The target is an SMI1/KNR4 family protein from Vibrio rotiferianus, or possibly one domain of it. The binding site spans several strands, the loops around them and a helical patch, mixing hydrophobic and charged side chains.

Target sequence: MTIIYSLGTTDPEVSRIKSLFGDGICKDYLEFMKEKNGLFLYRDSFCEIPFDQVDDKFISFLGLYGISPENECLDIEVVNGKFSDEIEFIEKPVIIGSDPGGNFFILSSSSDDGNVYYWDRAHIHFDRNYDFSEVNEEGNVYILANSFNEFLSLIEKNIEGNKEIKTMPLSML

Starting binder, a 69-residue minibinder: MRKSKQYQLRKMKNYISRVVKQSSELVQEFIKMLKEFYDKAKSTDDEEELLDMYWEIVKLFLKVMVDNK

Predicted complex (target, then binder):
Amino acid sequence: MTIIYSLGTTDPEVSRIKSLFGDGICKDYLEFMKEKNGLFLYRDSFCEIPFDQVDDKFISFLGLYGISPENECLDIEVVNGKFSDEIEFIEKPVIIGSDPGGNFFILSSSSDDGNVYYWDRAHIHFDRNYDFSEVNEEGNVYILANSFNEFLSLIEKNIEGNKEIKTMPLSML
Amino acid sequence: MRKSKQYQLRKMKNYISRVVKQSSELVQEFIKMLKEFYDKAKSTDDEEELLDMYWEIVKLFLKVMVDNK
Repeated sequence: MTIIYSLGTTDPEVSRIKSLFGDGICKDYLEFMKEKNGLFLYRDSFCEIPFDQVDDKFISFLGLYGISPENECLDIEVVNGKFSDEIEFIEKPVIIGSDPGGNFFILSSSSDDGNVYYWDRAHIHFDRNYDFSEVNEEGNVYILANSFNEFLSLIEKNIEGNKEIKTMPLSML
Repeated sequence: MRKSKQYQLRKMKNYISRVVKQSSELVQEFIKMLKEFYDKAKSTDDEEELLDMYWEIVKLFLKVMVDNK
């Protein structure tokens, strides 16, 4: 079992996301949430996106959160409710997913900003002796892509290991 | 594949050490499962068992991350 998309969602739930996060969030992402409602790389699937701006020369990807999954750790509203207040460096931030190290992929719901950001919140791309007693330091936020669909293409292009696709509730995670 | 999973587990451990500074039952369980994974990885070639353990560790990590906040 490898690449997991969820079962999609409904127009009322998509409208709820727009109400919570703002009407400026990109349409590409809303279409993804409607049709798929989340994505996770399971067990023997992994994704390493080439990225020259970090010391490892790649970043990892684990998954994209969904609307109202049974497992609250995969719920976009829960994650944003707990962590979005830490993001003062992006206007109207929406945390959409994570790597396996507790770092986030972020959209802005500002209508002028279609970028996908990576926030190395745990500072995993610095020296192992890095002092991380403070979070939100400048310089550990990167632009990965200029649109959500570009980001999704980067993920799909760089999935390795098992590439079988399954569609099932995220609660199975 | 095994190398990529071990890299990912190291990053999760670093998150716990660097960001989650309080010990809890969930954090202690995560550390225990991580140790069990590394001990098993030294002694077995059973890839499916290691993948099952890896995924249980990922699920526990996500819960530690959310509950710690």

The binder meets the site with its first and third helices. Each mutant is compared with the parent, the best design so far. All structures and outcomes here come from computer modelling, with no laboratory measurement behind them.

The first mutant combines Y7Q, R18Q and L51I. In helix 1, Y7 touches target D56 and F58, and R18 rests on target F132; in helix 3, L51 lies against target R43 and D44. Predicted binding is essentially unchanged, so the parent stays. Q7 and I51 keep their partners while Q18 loses its own, suggesting that the F132 contact is dispensable.

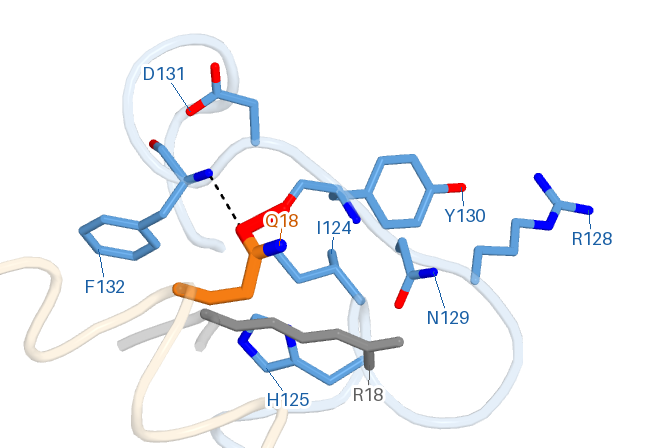
R18Q near target I124 and F132, with the old side chain gray, the new one orange and target residues blue. Only one of the repeated predictions is pictured each time, with dashes for its possible hydrogen bonds; the text goes by what most predictions agree on, which may be fewer bonds.

Next come M12Q, I16V, V19Y and L62F. M12 touches target P100, V19 touches target A122, I16 has no steady partner, and binder L62 grazes target L62, C73 and L74. The modelled interface improves, and this becomes the parent. In a shifted pose, Q12 and Y19 hydrogen-bond to the target backbone at P100 and R121, and F62 packs on target L62 and P100. Pairing exposed backbone with polar side chains may help, though no mutation is isolated.

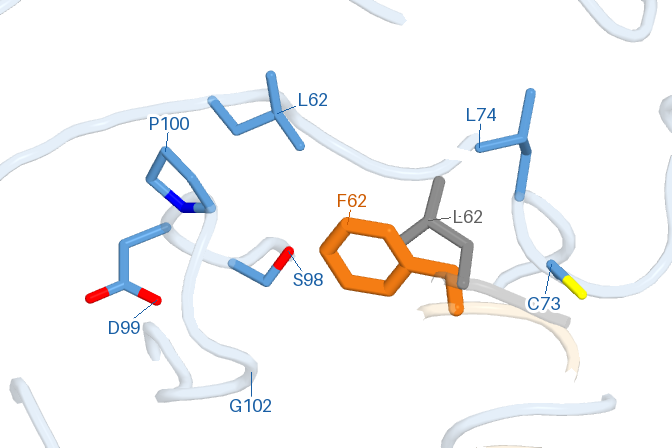
L62F beside target L62, C73 and P100.

Q12R, N14L and V58Y alter two residues that hydrogen-bond to the target backbone, Q12 at P100 and N14 at A122, and a valine that brushes target L62. Predicted binding is reduced. R12 keeps its bond and Y58 reaches target L62 and C73, but L14 loses contact. The pose moves and Y19 loses its backbone bond, perhaps the price of fitting larger side chains.

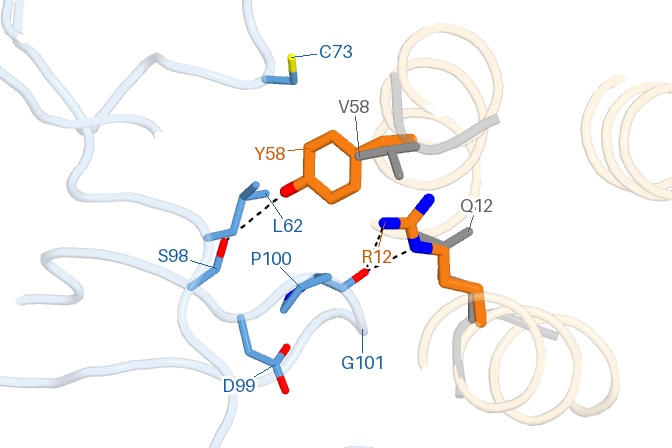
V58Y and Q12R around target L62, C73 and P100.

F61L and V66F both sit in helix 3, where F61 covers target G101 and G102, and V66 meets target C73 and K82. The modelled interface deteriorates. L61 keeps only G101, while F66 spreads onto target E72, V78 and F83. A flat ring may cover glycines better than leucine does, or F66 may be too bulky.

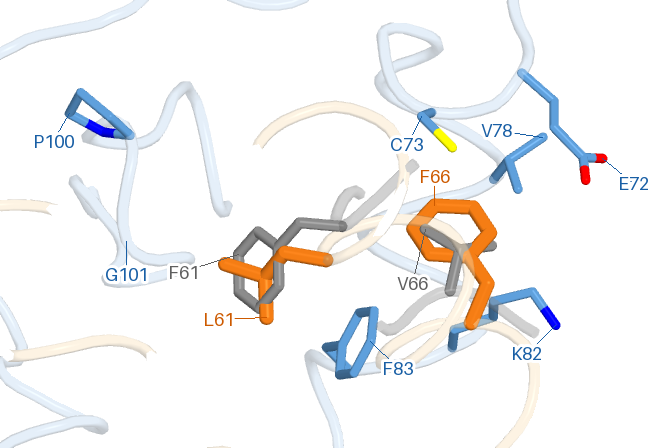
V66F and F61L with target C73, K82, F83 and G101.

Y15M and R18M replace residues that hydrogen-bond to target R121 and to the backbone of target H123, respectively. The result is reduced predicted binding. Both methionines touch target A122, but neither preserves those bonds, which probably matter more on this loop than hydrophobic contact alone.

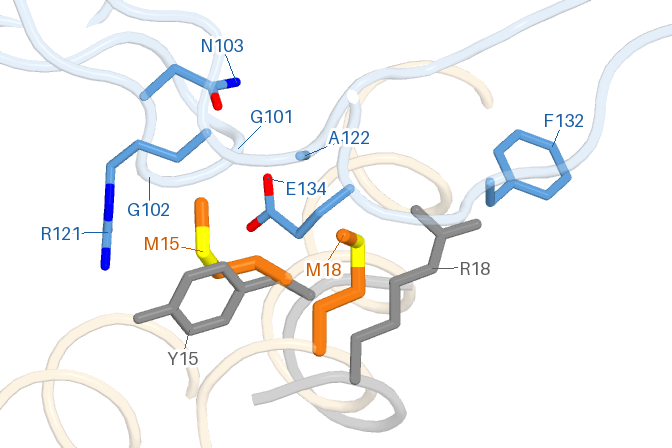
Y15M and R18M near target G102, R121 and A122.

In the D52E and F62K mutant, the outgoing aspartate forms a salt bridge with target R43, and the phenylalanine packs on target L62 and P100. Predicted binding is reduced. E52 hardly reaches R43, and K62 moves to target C73 and L74. The lost bridge and a charge in hydrophobic surroundings are both plausible costs.

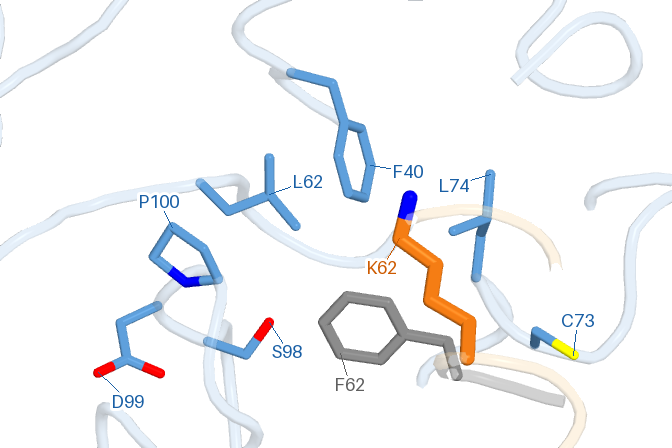
F62K among target L62, C73, L74 and P100.

Q12L and L51M change the glutamine bonded to the backbone of target P100 and the leucine against target R43 and D44. The modelled interface deteriorates sharply, leaving no reliable pose to inspect. Leucine cannot make the side-chain hydrogen bond, but the starting methionine could not either, so that loss is at best a partial explanation.

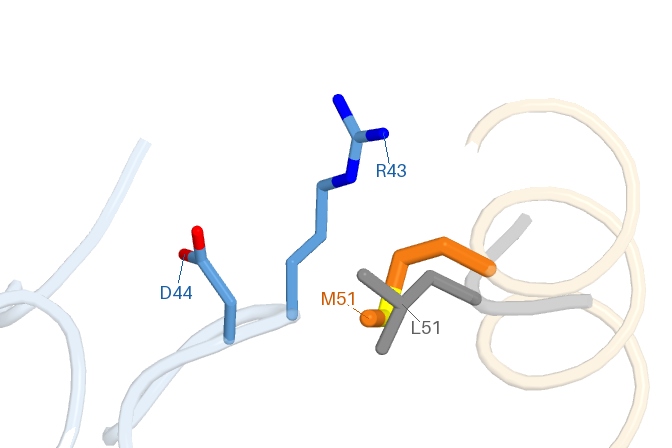
L51M beside target R43 and D44.

Another mutant carries F30W, L51E and F62Q. F30, in helix 2, has no steady target contact; L51 touches target R43 and D44, and F62 touches target L62 and P100. Predicted binding is improved, and all three mutations carry forward. W30 and E51 make no lasting contact, Q62 still meets target L62, and binder R2 gains target F46 and a salt bridge to target E48. The contacts do not single out a cause, but position 62 apparently needs no ring.

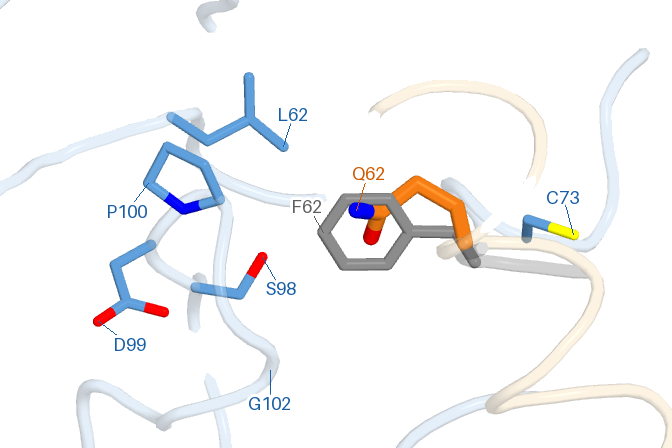
F62Q near target L62, C73 and P100.

K11N, K63N, M65F and K69A touch both ends of the interface. K11 forms salt bridges with target D56 and D120, K63 lies on target C73, M65 on target G102 and F104, and the tail residue K69 pairs with target E86. Predicted binding is greatly reduced, and no trustworthy pose emerges. Removing lysines from their acidic partners is a likely contributor.

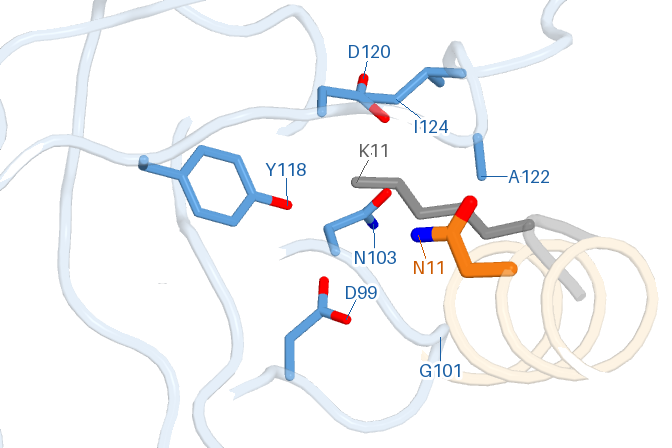
K11N near target Y118, D120 and A122.

K11R, Y15E, R18A and Q62A follow. Besides its salt bridges, K11 hydrogen-bonds to target Y118. Y15 and R18 now only skim the target loop around R121, and Q62 rests on target L62. The modelled interface deteriorates badly. R11 keeps the bridges but not the Y118 bond, E15 pairs with target R121, and both alanines make little or no contact. Charge pairing seems unable to make up for the lost side-chain bulk.

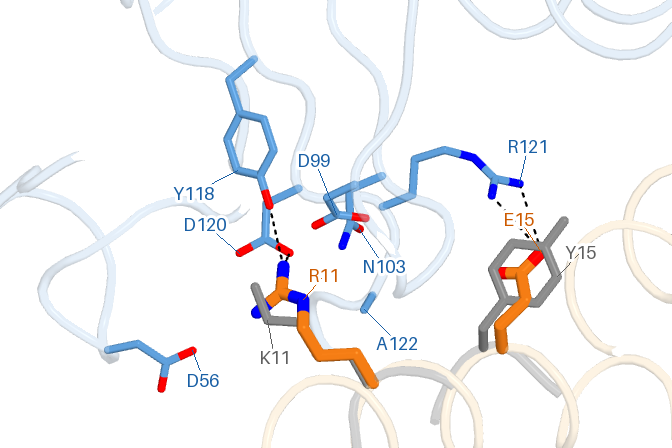
K11R and Y15E with target D56, D120 and R121.

R18K, E51Y and V66A replace an arginine grazing target R121 and H123, a glutamate with no steady partner, and the valine on target C73 and K82. Predicted binding is reduced. K18 bonds to the loop's backbone and Y51 reaches target R43 and D44, but A66 loses C73 and binder R2 loses its partners. Those losses may outweigh the gains.

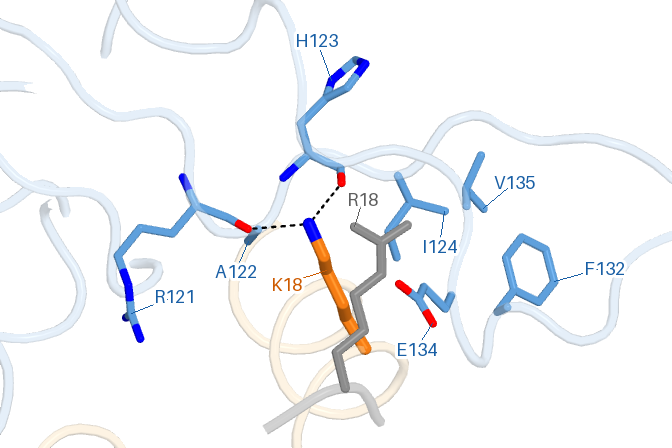
R18K beside target R121, A122 and H123.

R2K is paired with W55L. R2, just before helix 1, touches target F46 and E48, while W55 spans target Y42, R43, L62 and L173. A large reduction in predicted binding follows. K2 keeps F46 without the salt bridge, and L55 keeps only Y42. Leucine is probably too small to stand in for the broad tryptophan ring.

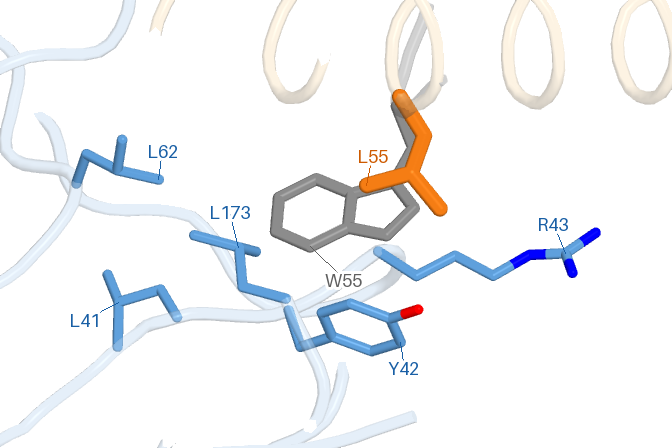
W55L among target Y42, R43, L62 and L173.

Y7S and Y15G remove the tyrosines that pack on target D56 and F58 and skim target G101 and R121. The modelled interface deteriorates severely. The pose shifts, with S7 scarcely reaching target E48 and F58, and G15 only brushing target A122. Lost packing is a likely reason, and glycine may also destabilize the helix.

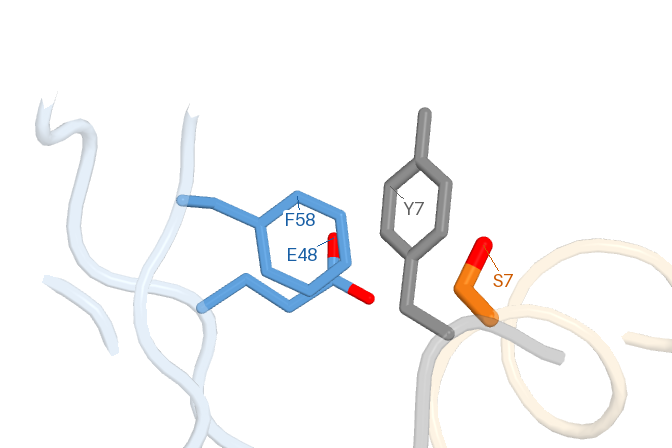
Y7S near target E48 and F58, with the old binder laid onto the new pose.

R10K, F61K and Q62K put lysines where the parent touches target I124, G101 and L62, respectively. Predicted binding is heavily reduced, with no dependable pose. Adjacent positive charges probably suit this largely nonpolar patch poorly, consistent with the earlier mutant containing K62.

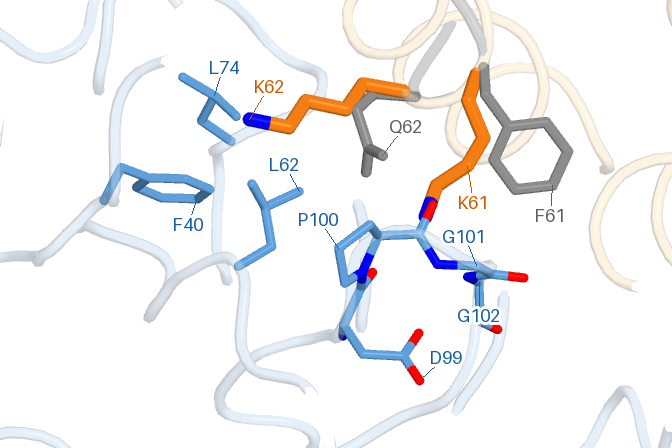
F61K and Q62K near target L62, P100 and G101, with the mutant laid onto the parent's pose.

Now take R2K, Y7M, Y54R and K69L. R2 and K69 form salt bridges with target E48 and E86, Y7 packs on target D56 and F58, and Y54 lightly touches target P100. The modelled interface deteriorates so far that the binder cannot be placed with confidence. Weakened charge pairing at both ends could be responsible, though any of these mutations may contribute.

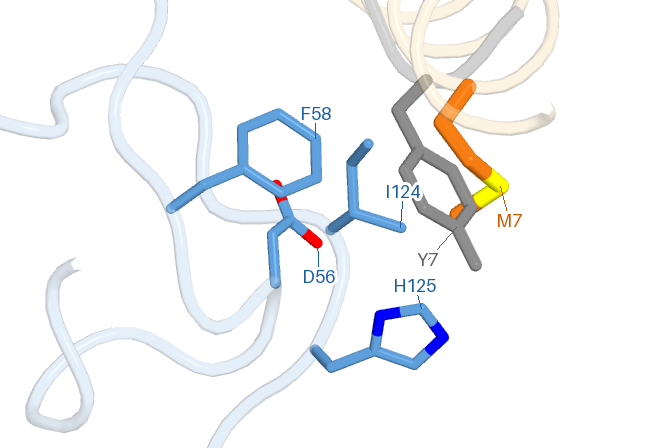
Y7M near target D56 and F58, with the mutant laid onto the parent's pose.

Y7L and V66I change the tyrosine on target D56 and F58 and the valine on target C73 and K82. Predicted binding is improved, making this the new parent. L7 keeps both partners, and I66 adds target E72 and V78. Isoleucine may fill a space for which alanine is too small and phenylalanine too large, although L7 could share the credit.

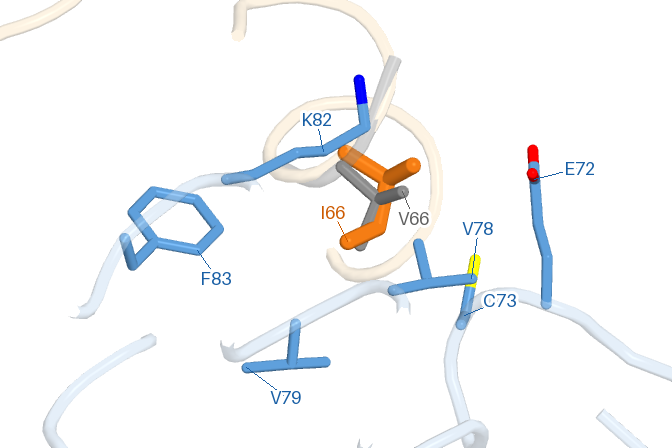
V66I among target E72, C73, V78 and K82.

D52E and K69W alter the salt bridges to target R43 and E86; K69 also lies along target K82 and F83. Predicted binding is reduced. E52 keeps its bridge this time, but W69 has no steady contact, pointing to the lost lysine as the likelier cause.

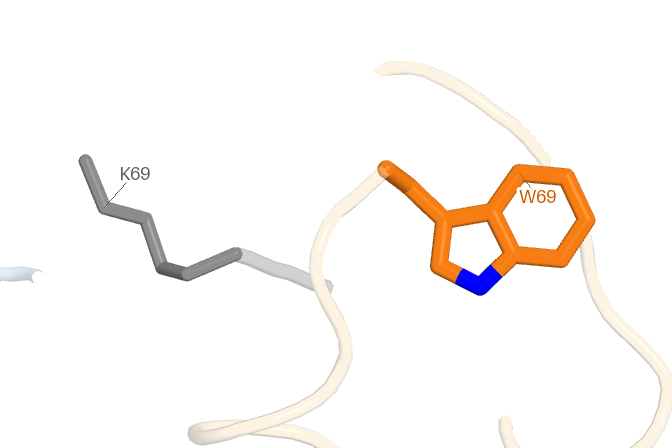
K69W, with the old binder laid onto the new pose and no target residue close enough to draw.

The best design overall is the Y7L and V66I mutant, whose predicted binding is greatly improved over the start, with a confidently modelled interface. It carries Y7L, M12Q, I16V, V19Y, F30W, L51E, L62Q and V66I.

Final binder: MRKSKQLQLRKQKNYVSRYVKQSSELVQEWIKMLKEFYDKAKSTDDEEELEDMYWEIVKLFQKVMIDNK

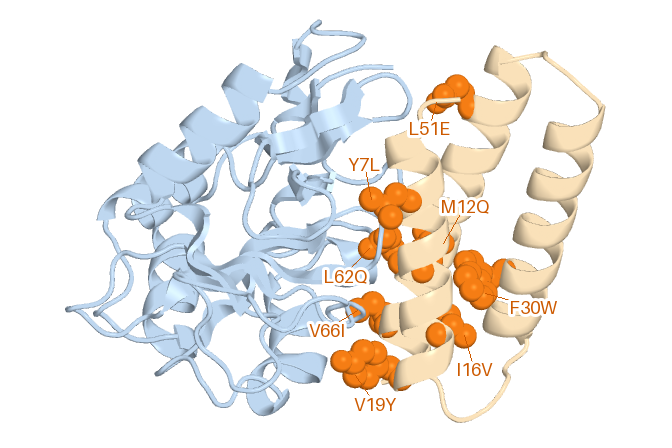
The final complex, with the target pale blue, the binder pale orange and side chains that differ from the start as orange spheres.

Because mutations came in groups, the preferences at individual positions are inferences. In and around helix 1, the predictions favor positive residues facing the target's acids: R2 at target E48, and K11 at target D56 and D120. They also favor leucine at position 7 against target F58, and hydrogen-bonding residues along the target's loops, with Q12 at target P100 and Y15 and Y19 at target R121.

From helix 3 into the tail, they favor D52 opposite target R43, a broad W55 over target Y42 and L62, and F61 and M65 around target G101 and G102. Position 62 suits an uncharged residue such as glutamine, position 66 a medium-sized branched one beside target C73 and V78, and position 69 a lysine reaching target E86. The changes to avoid, by these predictions, are lysine at 61 or 62, much smaller side chains at 7, 15 or 55, and removing the positive charge at 11 or 69.